A tyrosine on a loop of the target, a bacterial nucleotidyltransferase family protein, lies at the centre of the site considered here, among several aspartates and a few nonpolar side chains. The binder is a helical minibinder of 68 residues. Every structure and every effect on binding described below is computed, and none is measured.

Target sequence: MTGSETLRWLVAALEQAAVPYMVVGSFASSVYGRPRTTHDLDVVIDPTAASLDAFLGALDMDRFYVDADVARDALRRRTMFNVIDSTTGWKVDLVIRKQRPFSVEEFRRKQSGTILGVPVQLATAEDVVIAKLEWALAGGSARQLDDVRGILAAHGDRLDLAYVTAWAETLGLADIWGRARAAG

Starting binder sequence: NHTPGERIRIQDEAYEKVKAEVKKRKGLTTRQLREIFKDFQKDVRAEGITDQEVAYEYYKKAKEVAKQ

Predicted complex (target, then binder):
């Protein structure tokens, strides 16, 4: 029925399978910035082959659509796969954690939060900003940069800007970070 | 790599095989339908096509046919 049901089922399946996870993307952005409607749920996961199979086996096949072979290939190639809740129409993007230093650090820094009344593991505001800047640079929509600006407006006085700037410089995002900070 | 038109043709051809198989049967369970639909997934993946949202749209079509 609702996105909270999809999120609740997803988190339960991840926890049952002992798959470490972190909610990112637009839902994480909405926690820190301006609320907006989205039907896409983005989650970074760090499974083993065995825990991925356990997660896939925990999903109700009558409700959730997933291609298990695509999911296993995503783990091998460290990319992503989708799980679609046929009842609600929600799409869950499950992104395999990258092995690069930022991705390891971001995942280590994840924290408890609440989305739609559901207790979850959540990326920090700083790491959501960094990830969205990177996505925006890689050819993402203007929406990614707008989400960053929303976080700056709503949460900016509590952000560790030195931390964001240091990673932006390391990741080649200094120019787009400067653009995001310039009030438009 | 395929052009967008080539991808559509490949997906449609894979779907027609699934559609034909679904039409031969009555009272398919969700599990049975998913087993038949694996042929679509396998065929398109062999061509390097992994778009799961598009695959889901074809699955919904197959599910609709199964209700008839």
């Amino acid at each position: 029925m609702t996105g909270s049901e999809t999120l609740r089922w997803l988190v339960a399946a991840l926890e049952q399978a002992a798959v470490p996870y972190m909610v990112v993307g637009s839902f994480a952005s909405s926690v820190y910035g301006r609320p907006r409607t989205t039907h896409d749920l983005d989650v970074v996961i760090d499974p083993t082959a065995a825990s991925l199979d356990a997660f896939l086996g925990a999903l109700d096949m009558d409700r959730f659509y997933v291609d298990a072979d695509v999911a296993r290939d995503a783990l091998r190639r460290r990319t992503m796969f989708n799980v679609i809740d046929s009842t609600t129409g929600w799409k869950v993007d499950l992104v395999i954690r990258k092995q690069r230093p930022f991705s390891v650090e971001e995942f280590r820094r994840k924290q408890s939060g609440t989305i739609l009344g559901v207790p979850v593991q959540l990326a920090t505001a700083e790491d959501v900003v960094i990830a969205k800047l990177e996505w925006a640079l890689a050819g993402g929509s203007a929406r990614q940069l707008d989400d960053v600006r929303g976080i700056l407006a709503a949460h900016g006085d509590r952000l560790d800007l030195a931390y964001v700037t240091a990673w932006a410089e390391t990741l080649g995002l200094a120019d787009i970070w400067g653009r995001a900070r310039a009030a438009g | 790599n395929h052009t967008p038109g080539e991808r559509i043709r490949i997906q449609d051809e894979a779907y027609e095989k699934v559609k034909a198989e679904v039409k031969k049967r009555k009272g398919l369970t969700t599990r049975q339908l998913r087993e038949i639909f694996k042929d679509f997934q396998k065929d398109v993946r062999a061509e390097g096509i992994t778009d799961q949202e598009v695959a889901y749209e074809y699955y919904k079509k197959a599910k609709e046919v199964a209700k008839q």

The tyrosine is target Y65, surrounded at the outset by binder R34, F37 and Q41 from helix 2 and Y56 and Y59 from helix 3. Each variant is made from, and compared with, the best design so far, called the parent.

The R34K/R45P variant, set against the parent, is predicted to be a far weaker binder. In helix 2, R34 hydrogen-bonds to the backbone of target M61 and F64, while R45 forms salt bridges with target D67 and D69. The variant cannot be placed reliably. Proline may disturb the helix and lysine offers fewer hydrogen-bond donors, but their effects cannot be separated.

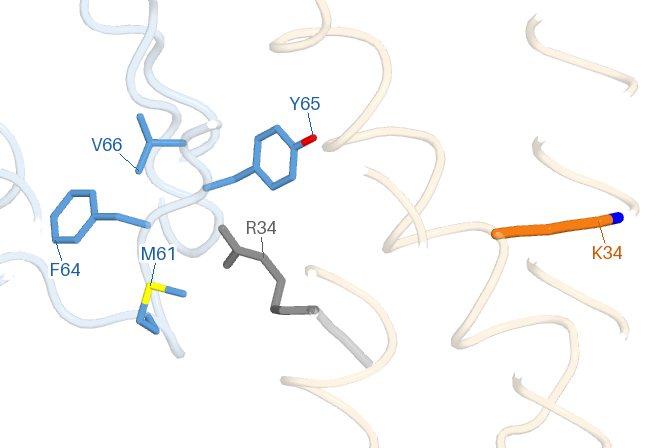
R34K laid onto the parent's pose near target M61, F64 and Y65, with the old side chain gray, the new one orange and target residues blue. The close-ups each come from a single predicted structure, whose polar contacts are dashed; the text goes by what most predictions agree on, which may be fewer bonds.

Consider Q41I/Y59I, which is expected to worsen binding greatly. Binder Q41 hydrogen-bonds to target Y65, and Y59 rests against the same residue. No dependable pose emerges with the isoleucines, which supply neither a polar group nor an aromatic face.

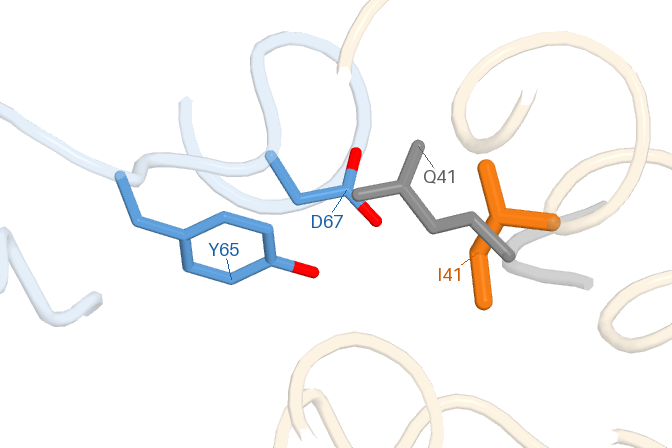
Q41I laid onto the parent's pose, beside target Y65 and D67.

With the parent as the baseline, R45N/Y56V sharply lowers predicted affinity. Asparagine cannot form the salt bridges of R45, and valine is probably too short to span target Y65, I84 and S86 as Y56 does. The variant's own contacts remain uncertain.

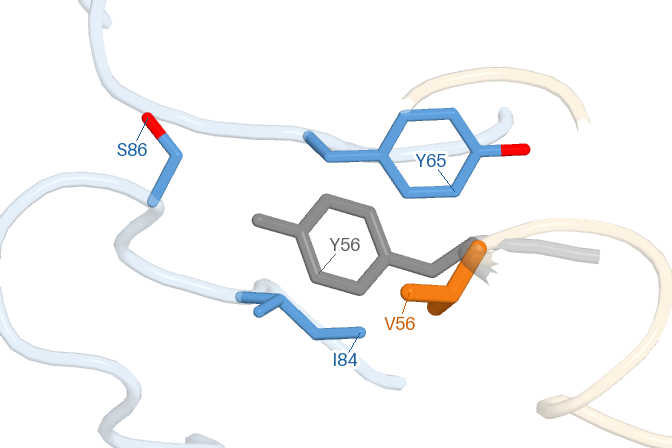
Y56V superimposed on the parent's pose, with target Y65, I84 and S86.

The R34G/Y56A variant is modelled as a much weaker binder than the parent. Both swaps strip away large side chains that lie against target Y65, and the hydrogen-bonding group of R34 goes too. That loss may be why no convincing complex forms.

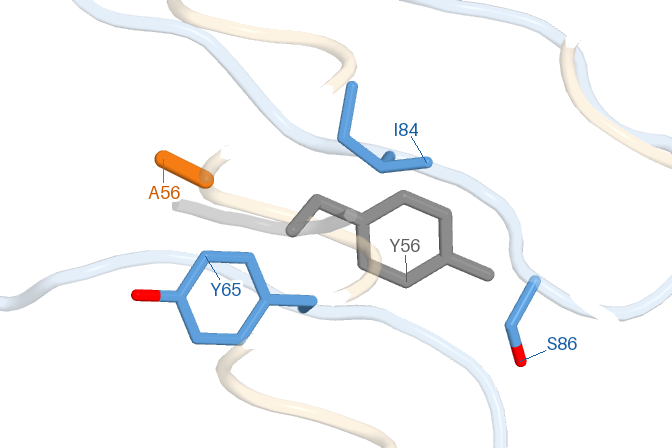
Y56A beside target Y65, I84 and S86.

Consider F37Y/Q52L, which is predicted to worsen binding severely. Binder F37 touches target Y65, while Q52 in helix 3 meets target V70 and F81 and hydrogen-bonds to N82. The added hydroxyl may crowd the interface, or the amide may be missed; without a trustworthy pose, the question stays open.

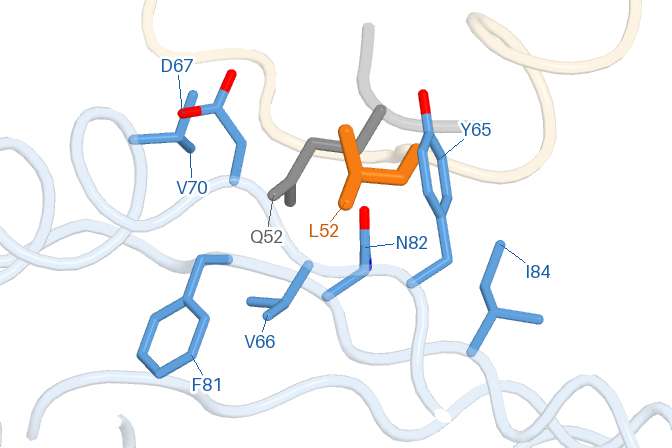
Q52L among target residues including V70, F81 and N82.

Relative to the parent, Q41R/Y59L lowers computed affinity. The swaps again replace a hydrogen-bond partner and an aromatic neighbour of target Y65, and the binder's placement becomes uncertain. A positive charge near target D67 looks attractive, but any benefit appears insufficient in this pair.

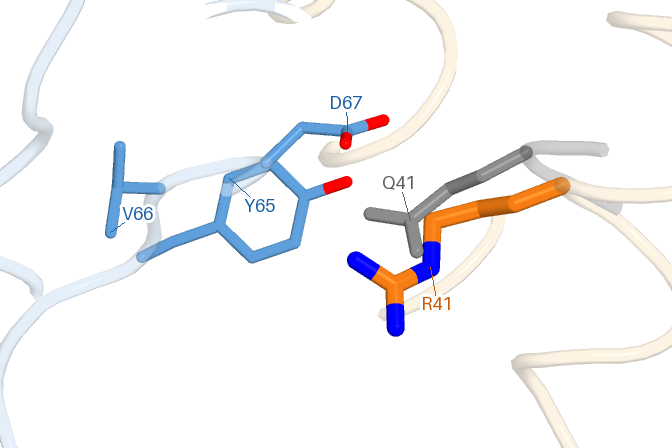
Q41R with target Y65, V66 and D67.

The Q41E/E53I variant, set against the parent, is predicted to be a far stronger binder. In helix 3, E53 forms a salt bridge with target K91, whereas I53 lies against N82, I84 and K91 on the target's strands. A branched hydrocarbon plausibly suits I84 and the aliphatic stem of the lysine. Binder E41 keeps the hydrogen bond to target Y65, perhaps as a better acceptor than glutamine, despite the like charge of target D67 nearby.

Elsewhere, binder Q52 gains contact with target D67, and R34 releases the backbone of target M61 and F64. Neither swap can be credited alone, and both pass into the new parent.

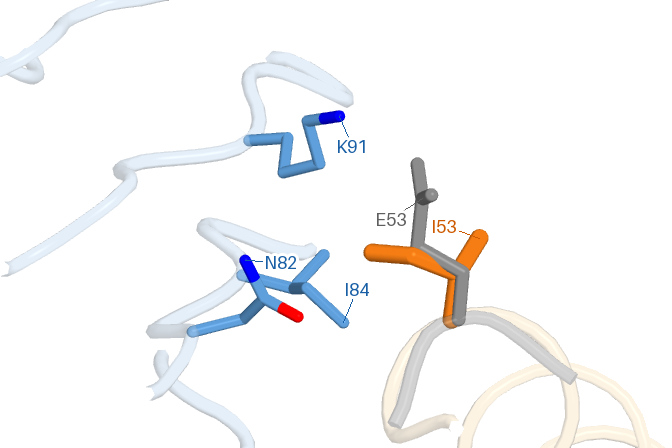
E53I with target N82, I84 and K91.

Consider R45F/A55S, which is expected to improve binding. Binder F45 gives up the salt bridges to target D67 and D69 and lies along D69, V70 and D73 of a target helix. Covering this surface may be worth more than ion pairs that compete with water. In helix 3, S55 touches target Y65 just as alanine does, though a contribution from it cannot be excluded. Both swaps are carried forward.

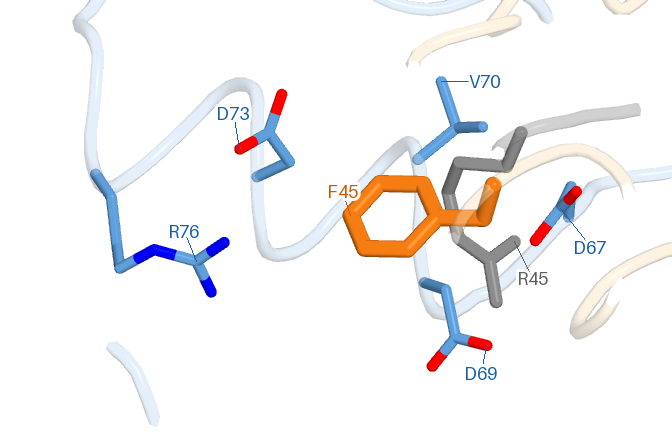
R45F near target D67, D69, V70 and D73.

With this parent as the baseline, I8K/E13A raises predicted affinity. Both positions lie in helix 1 and make no persistent contact with the target before or after, so the contacts do not explain the gain. The pair joins the parent.

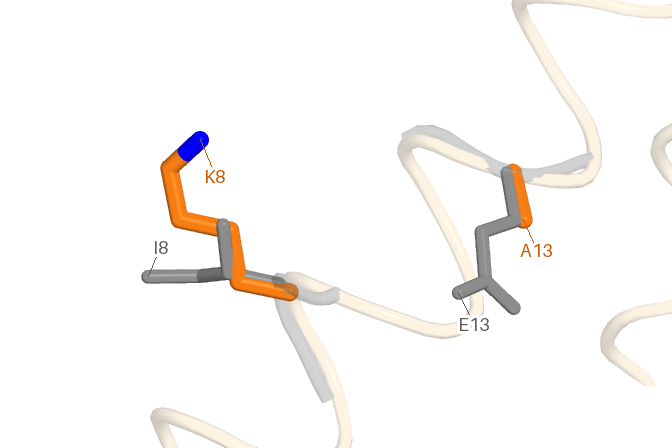
I8K and E13A, with no target residue near enough to be drawn.

The E41N/K42Y variant is computed to be a much weaker binder than the parent. Binder E41 hydrogen-bonds to target Y65, while its neighbour K42 only grazes target D69. The shorter, neutral asparagine may fail to hold the tyrosine, although there is no reliable pose to confirm this.

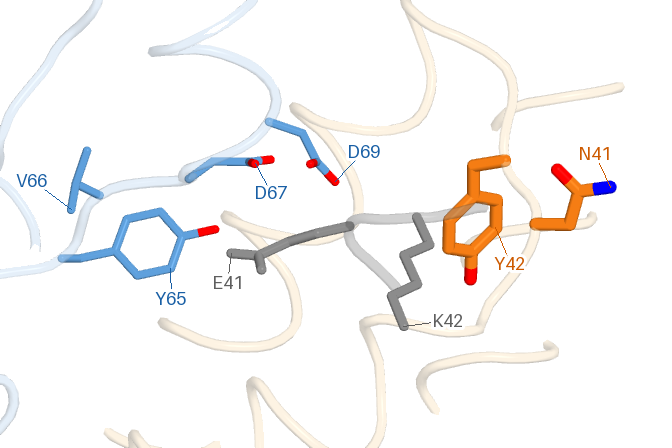
E41N and K42Y laid onto the parent's pose, near target Y65, D67 and D69.

Consider E41L/Y59F, which is predicted to worsen binding greatly. Binder F59 still meets target Y65, but L41 loses it, hydrogen bond included, and touches only target D67. Binder S55 also leaves Y65, and T30 loses its hydrogen bond to target D62. The missing acceptor at position 41 is a plausible cause, though the hydroxyl of Y59 may matter too.

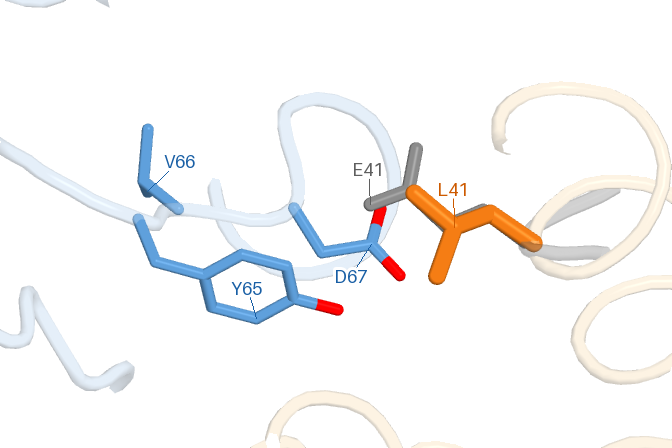
E41L beside target Y65, V66 and D67.

Against the parent, E41R/K42L steeply lowers modelled affinity. Binder R41 hydrogen-bonds to the backbone of target V66 instead of to Y65, while L42, like the lysine, merely brushes target D69. Binder R34 moves its hydrogen bonding from V66 to the backbone of target M61 and F64, and S55 loses Y65. Holding the tyrosine appears to matter more than complementing the charge of target D67.

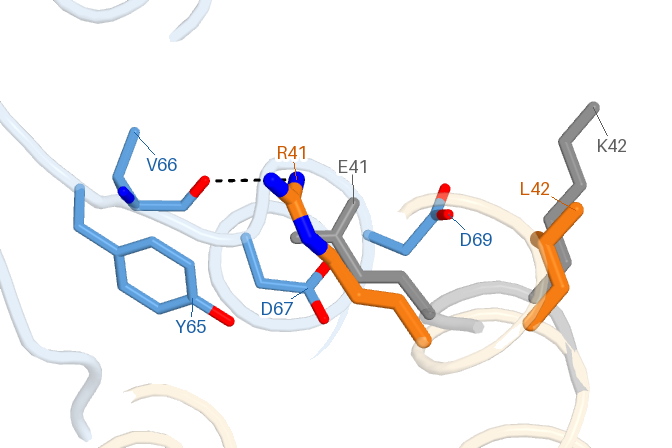
E41R and K42L with target Y65, V66, D67 and D69.

The F45H/Y56R variant, set against the parent, is expected to be a far weaker binder. Histidine trades the phenylalanine's contact with the target helix for a hydrogen bond to target D67. Binder R56 stays against target Y65 and I84 and bonds to the backbone of S86, but binder I53 loses I84. The new polar contacts seem a poor exchange for nonpolar packing.

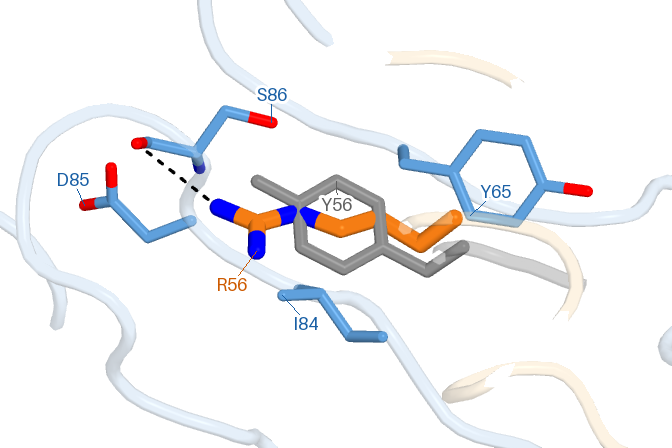
Y56R with target Y65, I84 and S86.

Consider R34E/E41G, which is computed to worsen binding severely. In the parent, R34 leans on target Y65 and bonds to the backbone of V66. Glutamate cannot donate that bond and brings negative charge to an acidic region, while glycine removes the side chain that hydrogen-bonds to Y65 and may loosen helix 2. The binder finds no well-defined position.

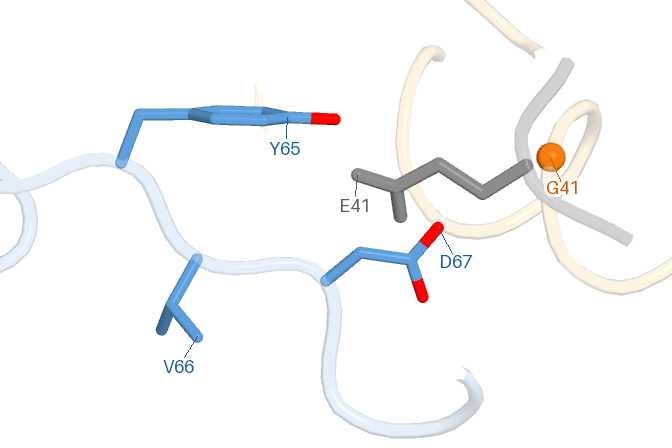
E41G superimposed on the parent's pose, with target Y65, V66 and D67.

With the parent as the baseline, F37W/E41D greatly lowers predicted affinity. Both new side chains hydrogen-bond to target Y65, so such a bond is not sufficient, even from a carboxylate. Binder T30 loses its hydrogen bond to target D62 and R31 its contact with target M61, suggesting that the bulkier ring or the shorter acid shifts helix 2.

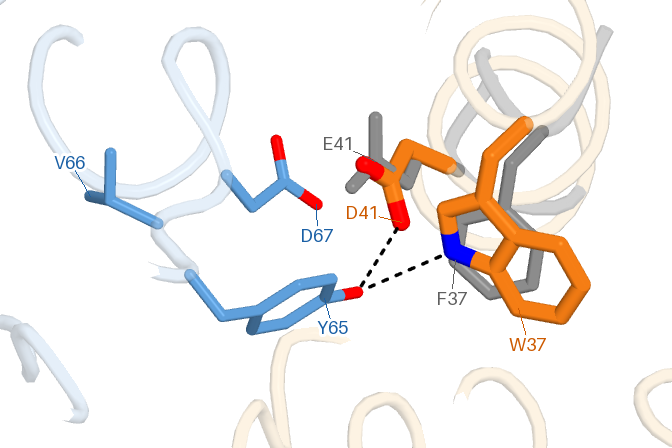
E41D and F37W beside target Y65, V66 and D67.

The E41Y/T50F variant is modelled as a far weaker binder than the parent. Binder Y41 preserves the hydrogen bond to target Y65, and F50, in the loop before helix 3, meets target V70 as threonine does. However, binder F37 loses Y65, and F45 loses target D69 and D73. The added bulk may push these neighbours off the surface.

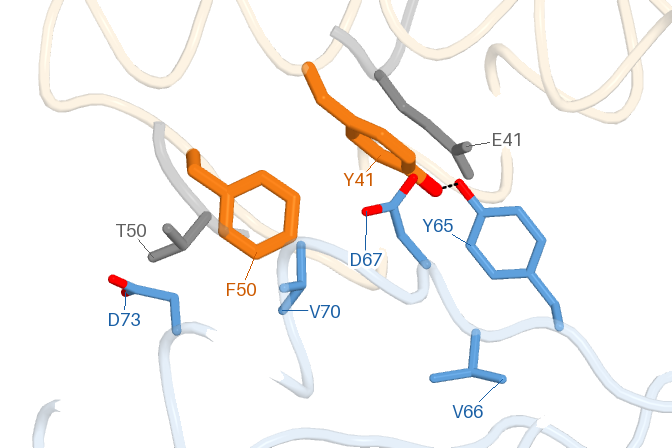
E41Y and T50F near target Y65, D67, V70 and D73.

Consider R34L/Q52W, which is expected to worsen binding sharply. The parent's Q52 fits among target D67, V70 and N82 and bonds to the backbone of N82, in a space that may be too small for tryptophan. Leucine cannot reproduce the bond from R34 to target V66. No credible arrangement of the complex results.

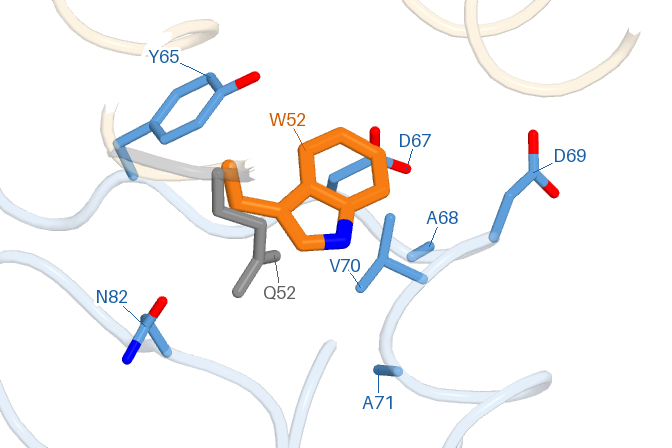
Q52W laid onto the parent's pose, among target residues including D67, V70 and N82.

Relative to the parent, R34K/F45W lowers computed affinity by a wide margin. Binder K34 bonds to the backbone of target M61 and F64 and gives up the arginine's contacts with Y65 and V66. Binder W45 keeps target V70 and D73 but loses D69. Preserving charge and aromatic character is apparently not enough when the shapes change.

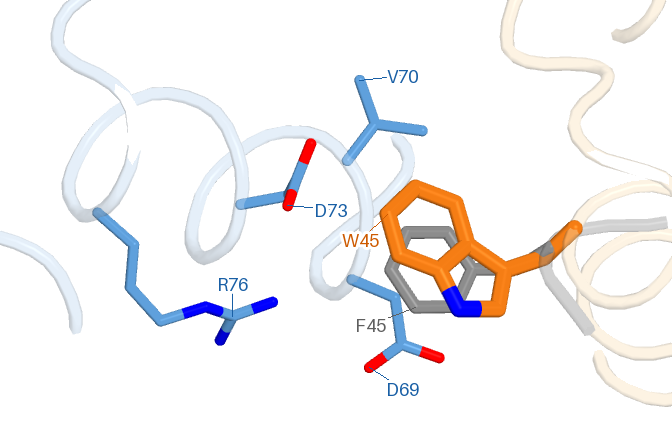
F45W with target D69, V70, D73 and R76.

The best design overall is therefore I8K/E13A/Q41E/R45F/E53I/A55S. It is predicted to bind far better than the starting design, and its interface is modelled with confidence.

Final binder sequence: NHTPGERKRIQDAAYEKVKAEVKKRKGLTTRQLREIFKDFEKDVFAEGITDQIVSYEYYKKAKEVAKQ

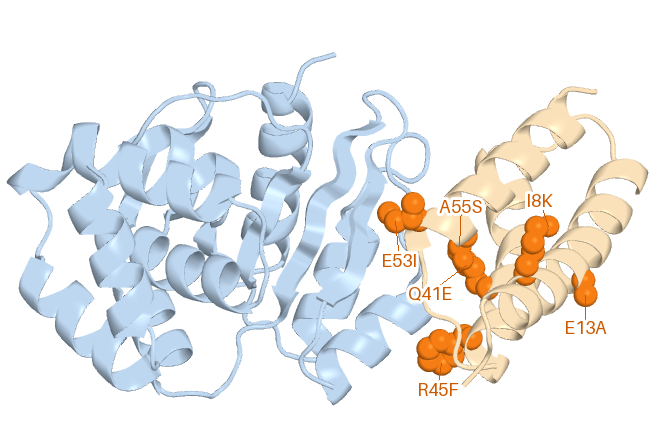
The whole final complex, with the target pale blue, the binder pale orange and side chains that differ from the start as orange spheres.

The predictions favour a binder that encloses target Y65, with aromatic side chains at binder positions 37, 56 and 59, an arginine at 34 that also reaches the backbone of target V66, and a glutamate at 41 as hydrogen-bond partner. Around this centre they favour nonpolar contact, with phenylalanine at 45 on the target helix near V70 and isoleucine at 53 beside target I84. Binder Q52 and T30 add hydrogen bonds to target N82 and D62, respectively. Because the swaps come in pairs, each individual preference is an inference.

The same predictions disfavour trimming the side chains around target Y65, replacing the glutamate at 41 with something shorter, bulkier, nonpolar or positive, and putting tryptophan at 37, 45 or 52. Although the site is acidic, they give little support to adding positive charge at the interface, and appear instead to reward a close fit to the tyrosine and the nonpolar surface beside it.